# Side-chain replacements in a nanobody against a stress-response A/B barrel protein

The target is a stress-response A/B barrel domain-containing protein from Spirosomataceae.

Target sequence: MAFACSPKEESQEVETEATSEANPITEPAEINPFIHHVYFYLNNPESKEDRDKLVEGLNKLAEVETIQAHYIGFPASTDREVIVKDYQVSWMCFFKNLEEEEMYQKDPIHLKFIEDYGHLWSTVKVYDSIGE

Starting nanobody, numbered sequentially rather than by an antibody scheme: QVQLVESGGGLVQAGGSLRLSCAASRSMADILYLGWYRQAPGKQRELVADIRKSGITGYADSVKGRFTIARDNAKNTAYLQMNSLKPEDTAVYYCNAIHADNPLEKLWGQGTQVTVSS

Backbone model:
Amino acid sequence: MAFACSPKEESQEVETEATSEANPITEPAEINPFIHHVYFYLNNPESKEDRDKLVEGLNKLAEVETIQAHYIGFPASTDREVIVKDYQVSWMCFFKNLEEEEMYQKDPIHLKFIEDYGHLWSTVKVYDSIGE
Amino acid sequence: QVQLVESGGGLVQAGGSLRLSCAASRSMADILYLGWYRQAPGKQRELVADIRKSGITGYADSVKGRFTIARDNAKNTAYLQMNSLKPEDTAVYYCNAIHADNPLEKLWGQGTQVTVSS
């Protein structure tokens, strides 16, 4: 029995072809995962086109095999003073451990992503954390 | 850690030319992305021109046709040739790069001042 591929981009349907397999990508990572969380600050913060190009690149980056789960997000509509909202795109990845995150960093898909899409951002903020 | 050092800034009359250099402390061939940014007083830093490892270049509309970015792997240096300068080009120019050893870390130079007088 084939499951339909789950489209995750609400603003963009997909596609495709088939395969609308319901993929349980929301299953929790292993207890005590390594979390790699990147906040992208675009050169053109108001450009929807540039934001969409970055998301396109991140969807390709999501194919790296060591990624257990990933999420692409944007600043939420929240307004408490402590909330950081000056970034444009959030990229959150779950890995089994540090070694697999290091493999991701050197993966040809990751290097190609940087080459093809690195012009879109001016800086990133990266938060790496590990569960216990 | 890769270090970037810019040079070549200065004072020039409108219509003149300058060439900025960005020298990298490690192999330029392993730089995946290199960009020139500028920041005028009271303004946000903006991308001016960039070059990918593949050699593909990009330019802001405001400088297209006047500025040329290039890299010289043998000298570990990238260049921004700025022709037909205008007073609006006055800014501090920063070199920025991403090296394959730390692919998400963008590295910045200290900046070089360009002042275009009328």
């Amino acid at each position: 029995m084939a499951f339909a591929c789950s489209p995750k981009e609400e603003s963009q349907e997909v596609e495709t072809e088939a395969t609308s397999e319901a993929n349980p990508i929301t299953e929790p990572a292993e207890i005590n995962p390594f979390i790699h969380h990147v906040y992208f600050y675009l050169n053109n913060p108001e450009s929807k086109e540039d934001r969409d190009k970055l998301v396109e690149g991140l969807n390709k980056l999501a194919e790296v095999e060591t990624i257990q789960a990933h999420y692409i997000g944007f600043p939420a509509s929240t307004d408490r003073e402590v909330i950081v909202k000056d970034y444009q795109v959030s990229w959150m990845c779950f890995f089994k451990n540090l070694e697999e995150e290091e493999m991701y960093q050197k993966d040809p898909i990751h290097l190609k992503f940087i080459e093809d899409y690195g012009h879109l951002w001016s800086t990133v903020k990266v938060y790496d954390s590990i569960g216990e | 850690q890769v270090q970037l050092v810019e040079s070549g800034g200065g004072l020039v009359q409108a219509g003149g030319s300058l060439r900025l250099s960005c020298a990298a402390s490690r192999s330029m061939a392993d730089i995946l992305y290199l960009g020139w940014y500028r920041q005028a007083p009271g303004k946000q830093r903006e991308l001016v021109a960039d070059i990918r490892k593949s050699g593909i270049t990009g330019y802001a509309d405001s400088v297209k046709g006047r500025f040329t970015i290039a890299r010289d792997n043998a000298k570990n240096t990238a260049y921004l040739q700025m022709n037909s300068l205008k007073p609006e080009d006055t800014a501090v120019y920063y070199c920025n790069a991403i090296h394959a050893d730390n692919p998400l870390e963008k590295l910045w130079g200290q900046g070089t001042q360009v002042t275009v007088s009328s």

All structures here are computed models, and the binding outcomes drawn from them are predictions, not measurements.

## Y33R and R52G

The first candidate makes two replacements in the binder. Y33, in CDR1, lies against target G118 and H119, while R52, in CDR2, rests on target E115 and D116 and hydrogen-bonds to H119.

The candidate ranks lower than the starting design, which remains the best design so far. The model cannot place it reliably on the target. Losing the long arginine at 52 or introducing one at 33 could each be responsible.

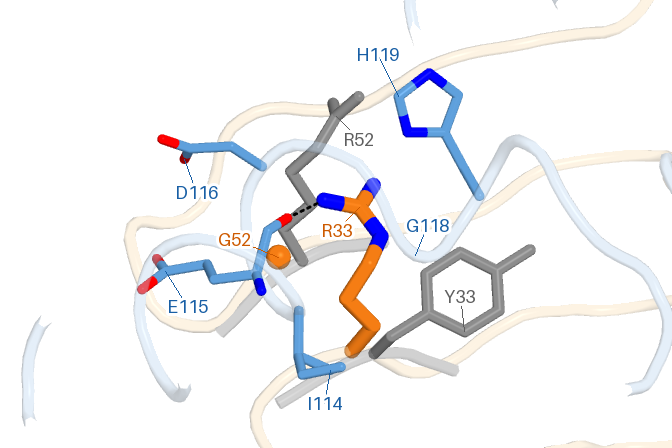
Y33R and R52G are shown near target E115, D116, G118 and H119, with old side chains in gray, new ones in orange and target residues in blue. Dashes in these pictures mark polar contacts in a single prediction; the text goes by what most predictions agree on, which may be fewer bonds.

## L104M

Binder L104, in CDR3, sits against the hydrophobic target residues V38 and I114. Methionine is similarly nonpolar, but longer and more flexible.

The ranking is essentially unchanged, so leucine stays. M104 keeps both contacts and also reaches target F40 and H110, which suggests that touching more of this patch brings little benefit in itself.

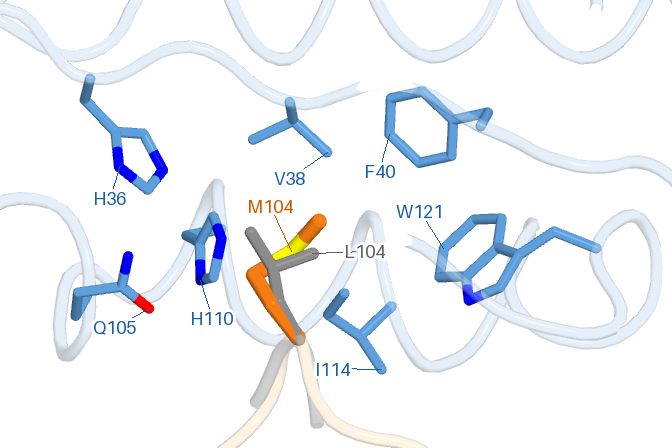
L104M is shown among target V38, F40, H110 and I114.

## D50I

In the binder's CDR2, D50 only grazes target H119. Isoleucine exchanges its carboxylate for a branched hydrocarbon.

The modelled interface deteriorates, and the replacement is dropped. No dependable binding geometry emerges, though one possibility is that the space beside the target histidine suits a small polar group better.

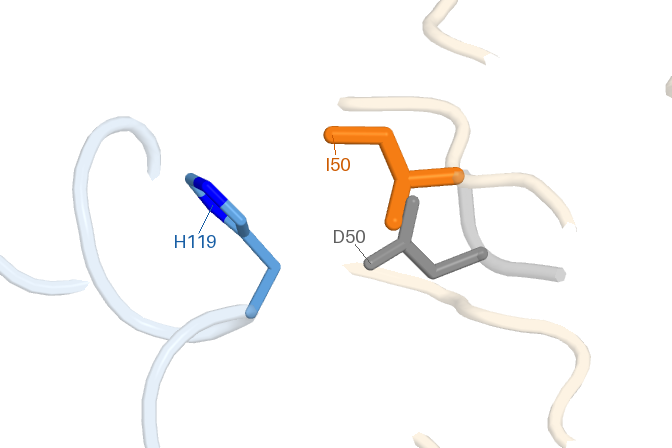
D50I is shown beside target H119.

## D50E and S54I

This candidate lengthens binder D50, at the edge of target H119, while keeping its charge. It also puts isoleucine in place of CDR2 residue S54, which hydrogen-bonds to target E115 through both backbone and side chain.

Together they rank lower, leaving the binder's position uncertain. Isoleucine has no hydroxyl to offer the target glutamate, a plausible cost, but its effect cannot be separated from that of D50E.

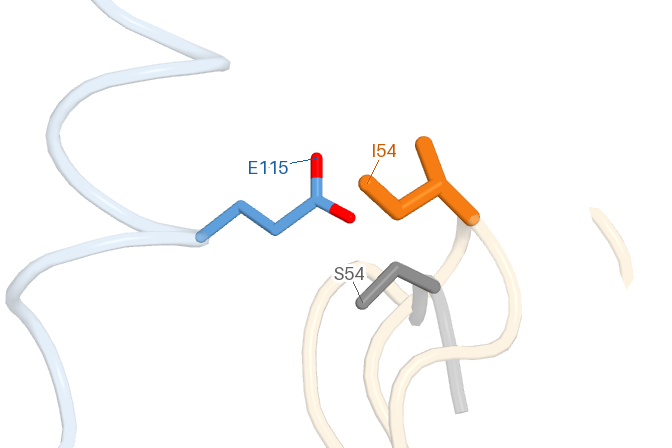
S54I is shown beside target E115.

## R52Y

Here tyrosine alone replaces binder R52, the arginine that runs along target E115 and D116 and hydrogen-bonds to H119.

The result ranks below the starting design and has no well-defined pose. A rigid, neutral ring may be a poor fit where a flexible side chain follows the target helix.

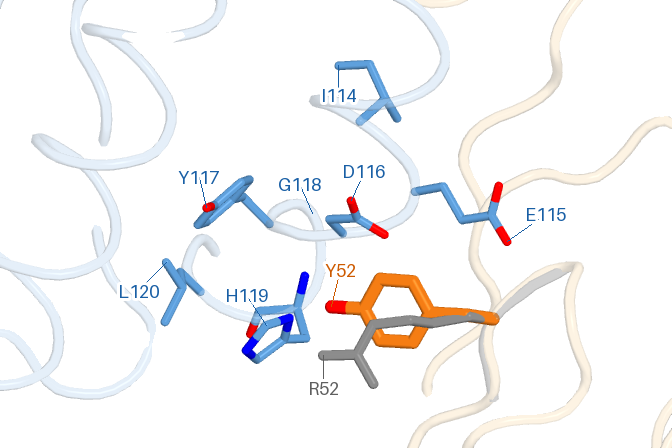
R52Y is laid onto the earlier design's pose, near target E115, D116 and H119.

## L32E

Binder L32, in CDR1, makes hydrophobic contact with L111 and I114 on the target helix. Glutamate brings a negative charge to that spot.

With this replacement the modelled interface deteriorates, and the complex is no longer predicted with confidence. The likely cost is stripping water from a carboxylate against nonpolar side chains that cannot compensate with hydrogen bonds.

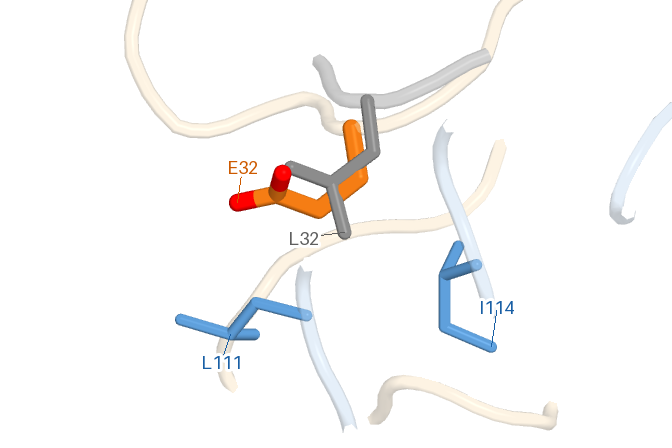
L32E is shown with target L111 and I114.

## S54R

Binder S54, a hydrogen-bond partner of target E115, becomes arginine, which could in principle form a salt bridge there.

This candidate ranks lower, and the model settles on no clear arrangement. Complementary charge is apparently not enough: the short serine may meet the glutamate at a distance that leaves no room for arginine.

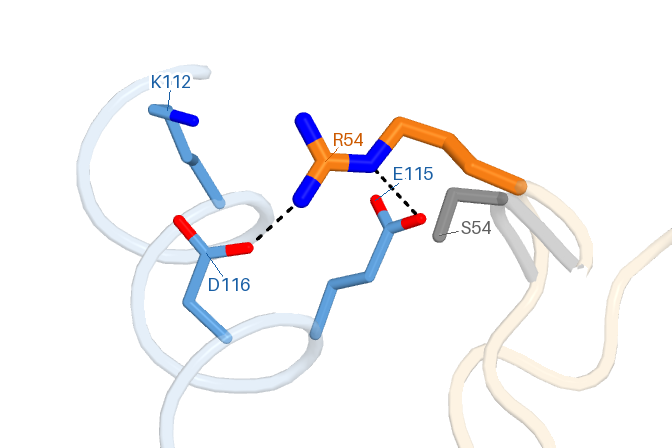
S54R is shown with target K112, E115 and D116.

## R52D

Aspartate reverses the charge of binder R52, which contacts target E115, D116 and H119.

The modelled interface deteriorates. There is no trustworthy pose to inspect, but repulsion from the two target carboxylates is a reasonable explanation.

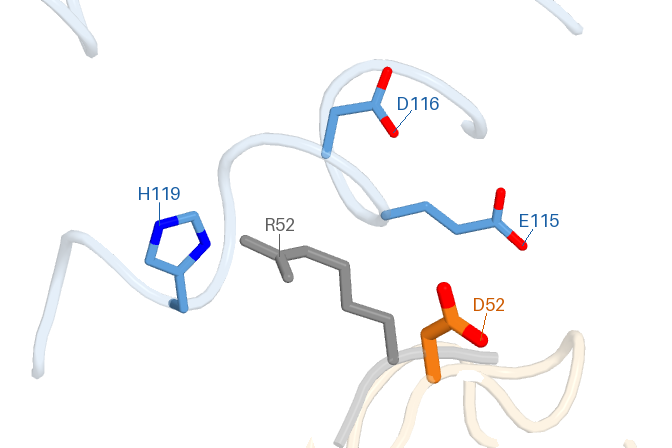
R52D is shown with target E115, D116 and H119.

## D50L

Leucine takes the place of binder D50, in glancing contact with target H119. It branches at the same carbon as aspartate but is nonpolar.

Its rank is lower and its placement unresolved, so the starting design is still the best design so far. Because isoleucine behaves alike, added bulk or lost polarity seems a likelier cause than the branching pattern.

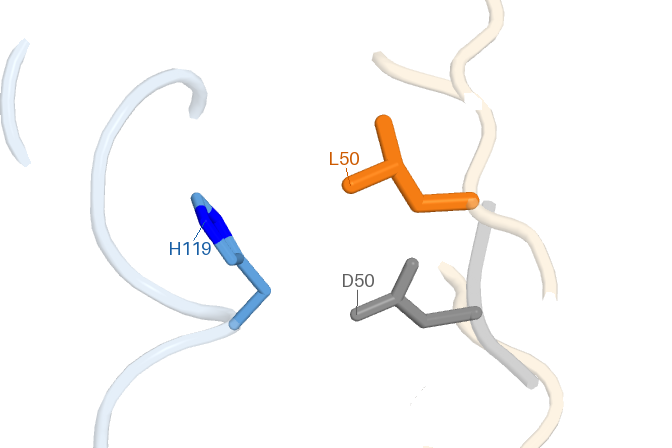
D50L is shown next to target H119.

## R52K and A100G

Lysine preserves the positive charge of binder R52 beside target E115, D116 and H119. In CDR3, glycine removes the methyl group of A100, which just brushes target L111.

The pair ranks lower and yields no convincing complex. Lysine may miss the hydrogen-bonding geometry of arginine, or glycine may loosen CDR3; this candidate cannot distinguish the two.

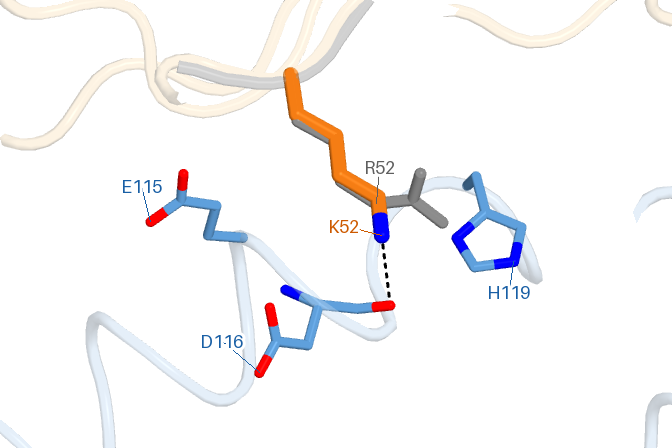
R52K is shown near target E115, D116 and H119.

## Y33S

Binder Y33 lays its side chain against target G118 and H119. Serine retains a hydroxyl but removes the whole ring.

The modelled interface improves, and Y33S is carried forward in the best design so far. S33 only skims target I114, G118 and H119, but binder D50 now packs against that histidine. Perhaps the tyrosine crowds this part of the site, and removing it lets the neighbouring surface settle closer.

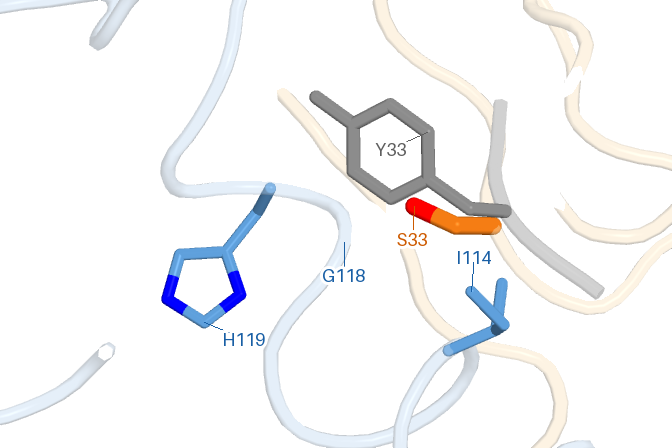
Y33S is shown with target I114, G118 and H119.

## L32I and R52G

With S33 in place, binder L32 contacts target L111, I114 and E115, whereas R52 makes only marginal contact with target E115, D116 and H119. This candidate moves the branch point at 32 and removes the side chain at 52.

It ranks far lower than the Y33S design, with no reliable pose, and neither replacement is kept. Isoleucine could fit the helix poorly, or glycine could make CDR2 too flexible. R52G has now appeared in two lower-ranking pairs, but neither isolates it.

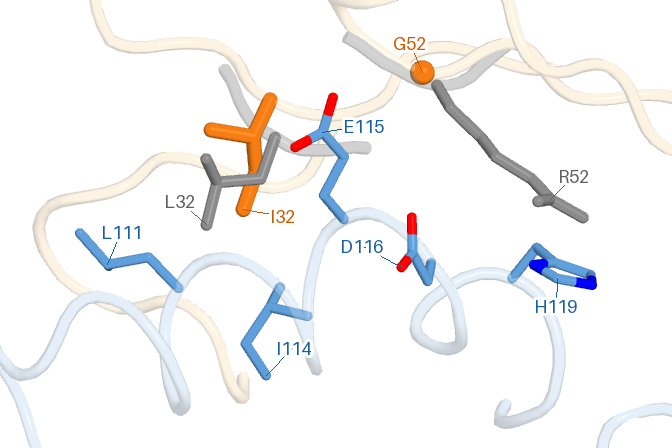
L32I and R52G are shown with target L111, I114, E115, D116 and H119.

## L104D

Binder L104, against target V38 and I114, is replaced by the smaller, negatively charged aspartate.

This candidate ranks higher, so L104D joins Y33S in the best design so far. D104 gives up the hydrophobic contacts to lie against target Q105 and hydrogen-bond to it. It also comes near the like charge of target E101. The new polar contact may outweigh that repulsion, although the contacts alone do not fully explain the gain.

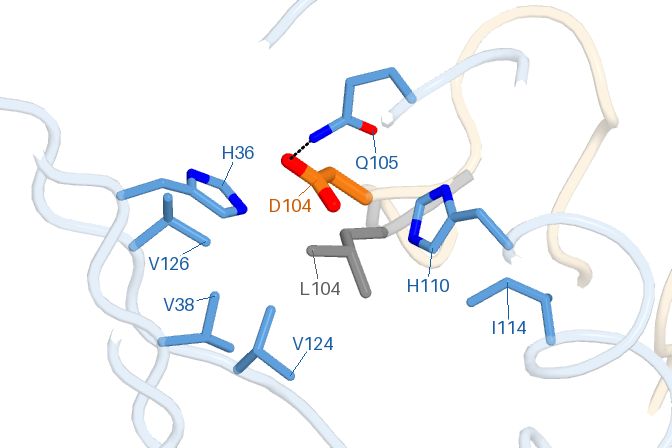
L104D is shown among target V38, Q105, H110 and I114.

## A29E

Binder A29, in CDR1, has no persistent contact with the target. Glutamate adds length and a negative charge.

The rank holds about level, and alanine is retained. E29 finds no lasting partner either, so it probably just faces solvent.

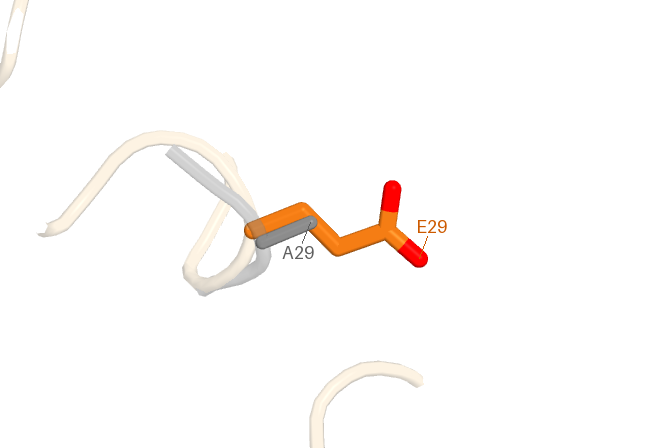
A29E is shown with no target residue close enough to be drawn.

## D50S and R52N

In the best design so far, binder D50 rests against target H119, and binder R52 against target E115 and D116. Both charged residues become smaller, neutral, polar ones.

The modelled interface improves, and both replacements are carried forward. S50 scarcely reaches target H119, while N52 lies against target E115 and hydrogen-bonds to its backbone. Binder S54 gains a hydrogen bond to the same glutamate, and binder L32 loses contact with it.

Shorter side chains may let CDR2 fit the helix more precisely, and removing opposite charges together leaves the net charge unchanged. Neither replacement is tested alone, so the credit belongs to the pair.

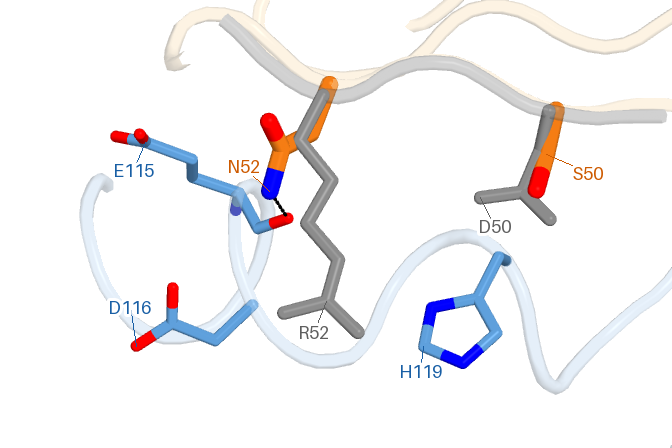
D50S and R52N are shown with target E115, D116 and H119.

## N52Y

Tyrosine now replaces binder N52, which touches target E115 and hydrogen-bonds to its backbone.

The modelled interface deteriorates sharply, leaving no credible pose, and asparagine stays. The ring probably cannot reproduce that close backbone bond. Tyrosine also ranks lower when it replaces arginine here, consistent with a poor fit for aromatic bulk.

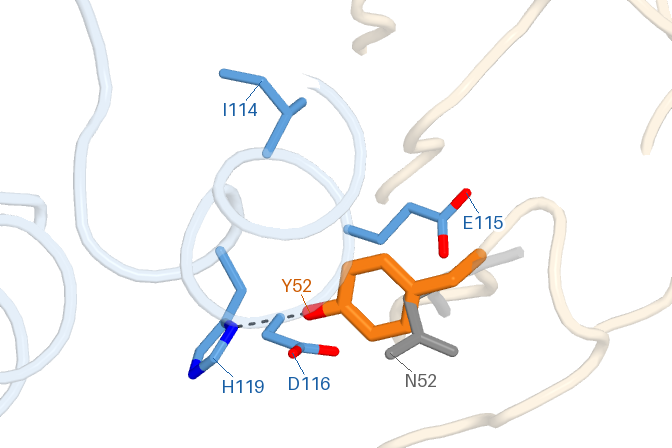
N52Y is shown near target I114, E115, D116 and H119.

## S50Q

Binder S50 makes only faint contact with target H119. Glutamine is also neutral and polar, but reaches farther.

The candidate ranks lower, so serine is kept. Q50 does pack against target H119, and binder K106 gains packing on target W121, so the contacts do not account for the decline. A size limit is a reasonable inference, since isoleucine, leucine and glutamate at 50 also occur in lower-ranking candidates.

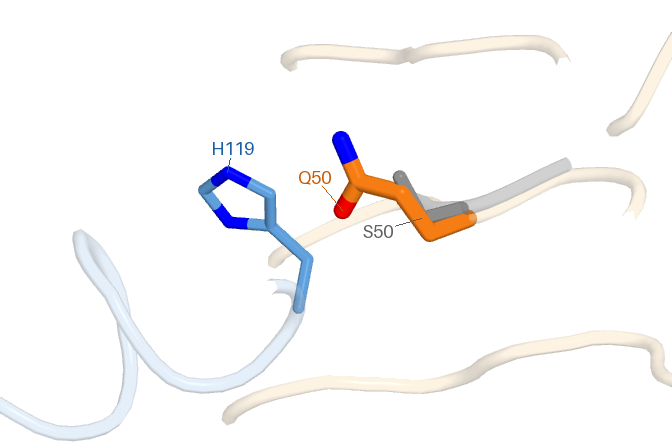
S50Q is shown alongside target H119.

## P103E and K106G

Both replacements fall in the binder's CDR3. P103 nestles against target Q105, H110 and L111, and binder K106 hydrogen-bonds to the backbone of target G118 and W121.

This combination ranks far lower and is discarded, with no secure placement on the target. It removes the proline ring and the lysine's amino group, and probably makes the loop more mobile too. How the cost divides between them is unknown.

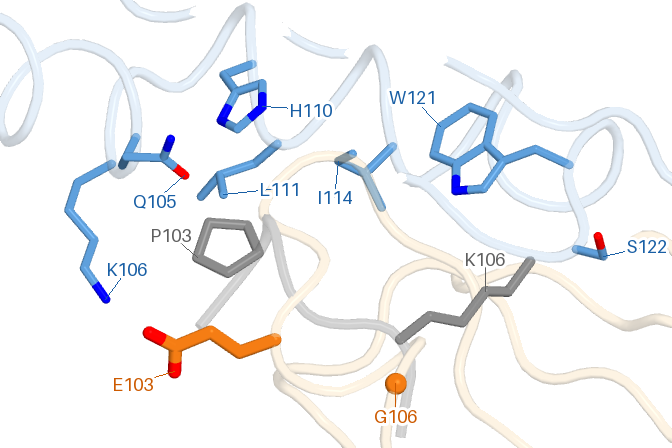
P103E and K106G are laid onto the earlier design's pose, near target Q105, H110, L111 and W121.

## The resulting design and what the predictions favor

The best design overall carries Y33S, D50S, R52N and L104D. It ranks far higher than the starting design, and its interface is predicted with confidence.

Final sequence: QVQLVESGGGLVQAGGSLRLSCAASRSMADILSLGWYRQAPGKQRELVASINKSGITGYADSVKGRFTIARDNAKNTAYLQMNSLKPEDTAVYYCNAIHADNPDEKLWGQGTQVTVSS

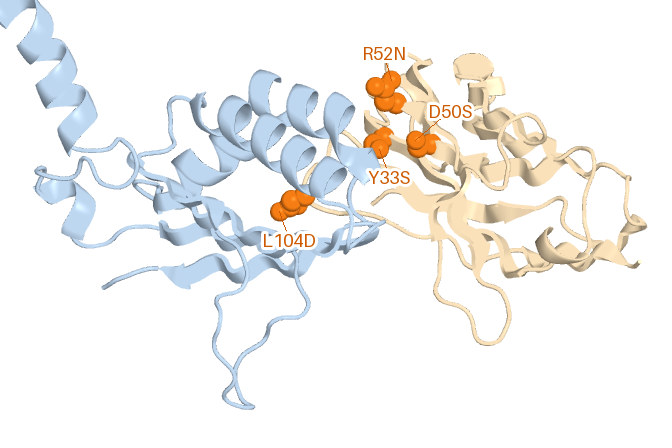
The whole final complex is shown with the target in pale blue, the binder in pale orange and the side chains that differ from the start as orange spheres.

The predictions favor a binder that meets target L111 and I114 with nonpolar side chains, supplied here by L32, I98 and P103. Around target E115 they favor short hydrogen-bonding residues, binder N52 and S54, with K53 packing alongside. Near target H119 they favor small polar side chains: serine at binder position 33, and serine at 50 when paired with N52. At binder position 104, aspartate ranks above leucine. It still touches target Q105 in the final model, though without the earlier hydrogen bond and still near target E101.

The rest of the modelled interface rests on binder K106 bonding to the backbone of target G118 and W121, and on the framework. There Y37 hydrogen-bonds to target N43 and the W121 backbone, L47 touches target N43, and W108 touches target S122. These binder residues, like K53, I98 and P103, are never replaced singly, so their roles are read mainly from the structure.

The predictions argue against a negative charge at binder position 32, larger side chains at 50, tyrosine or aspartate at 52, arginine at 54, and giving up P103 and K106 together. Overall they favor preserved hydrophobic packing bordered by compact polar residues, over longer side chains that simply reach more of the target.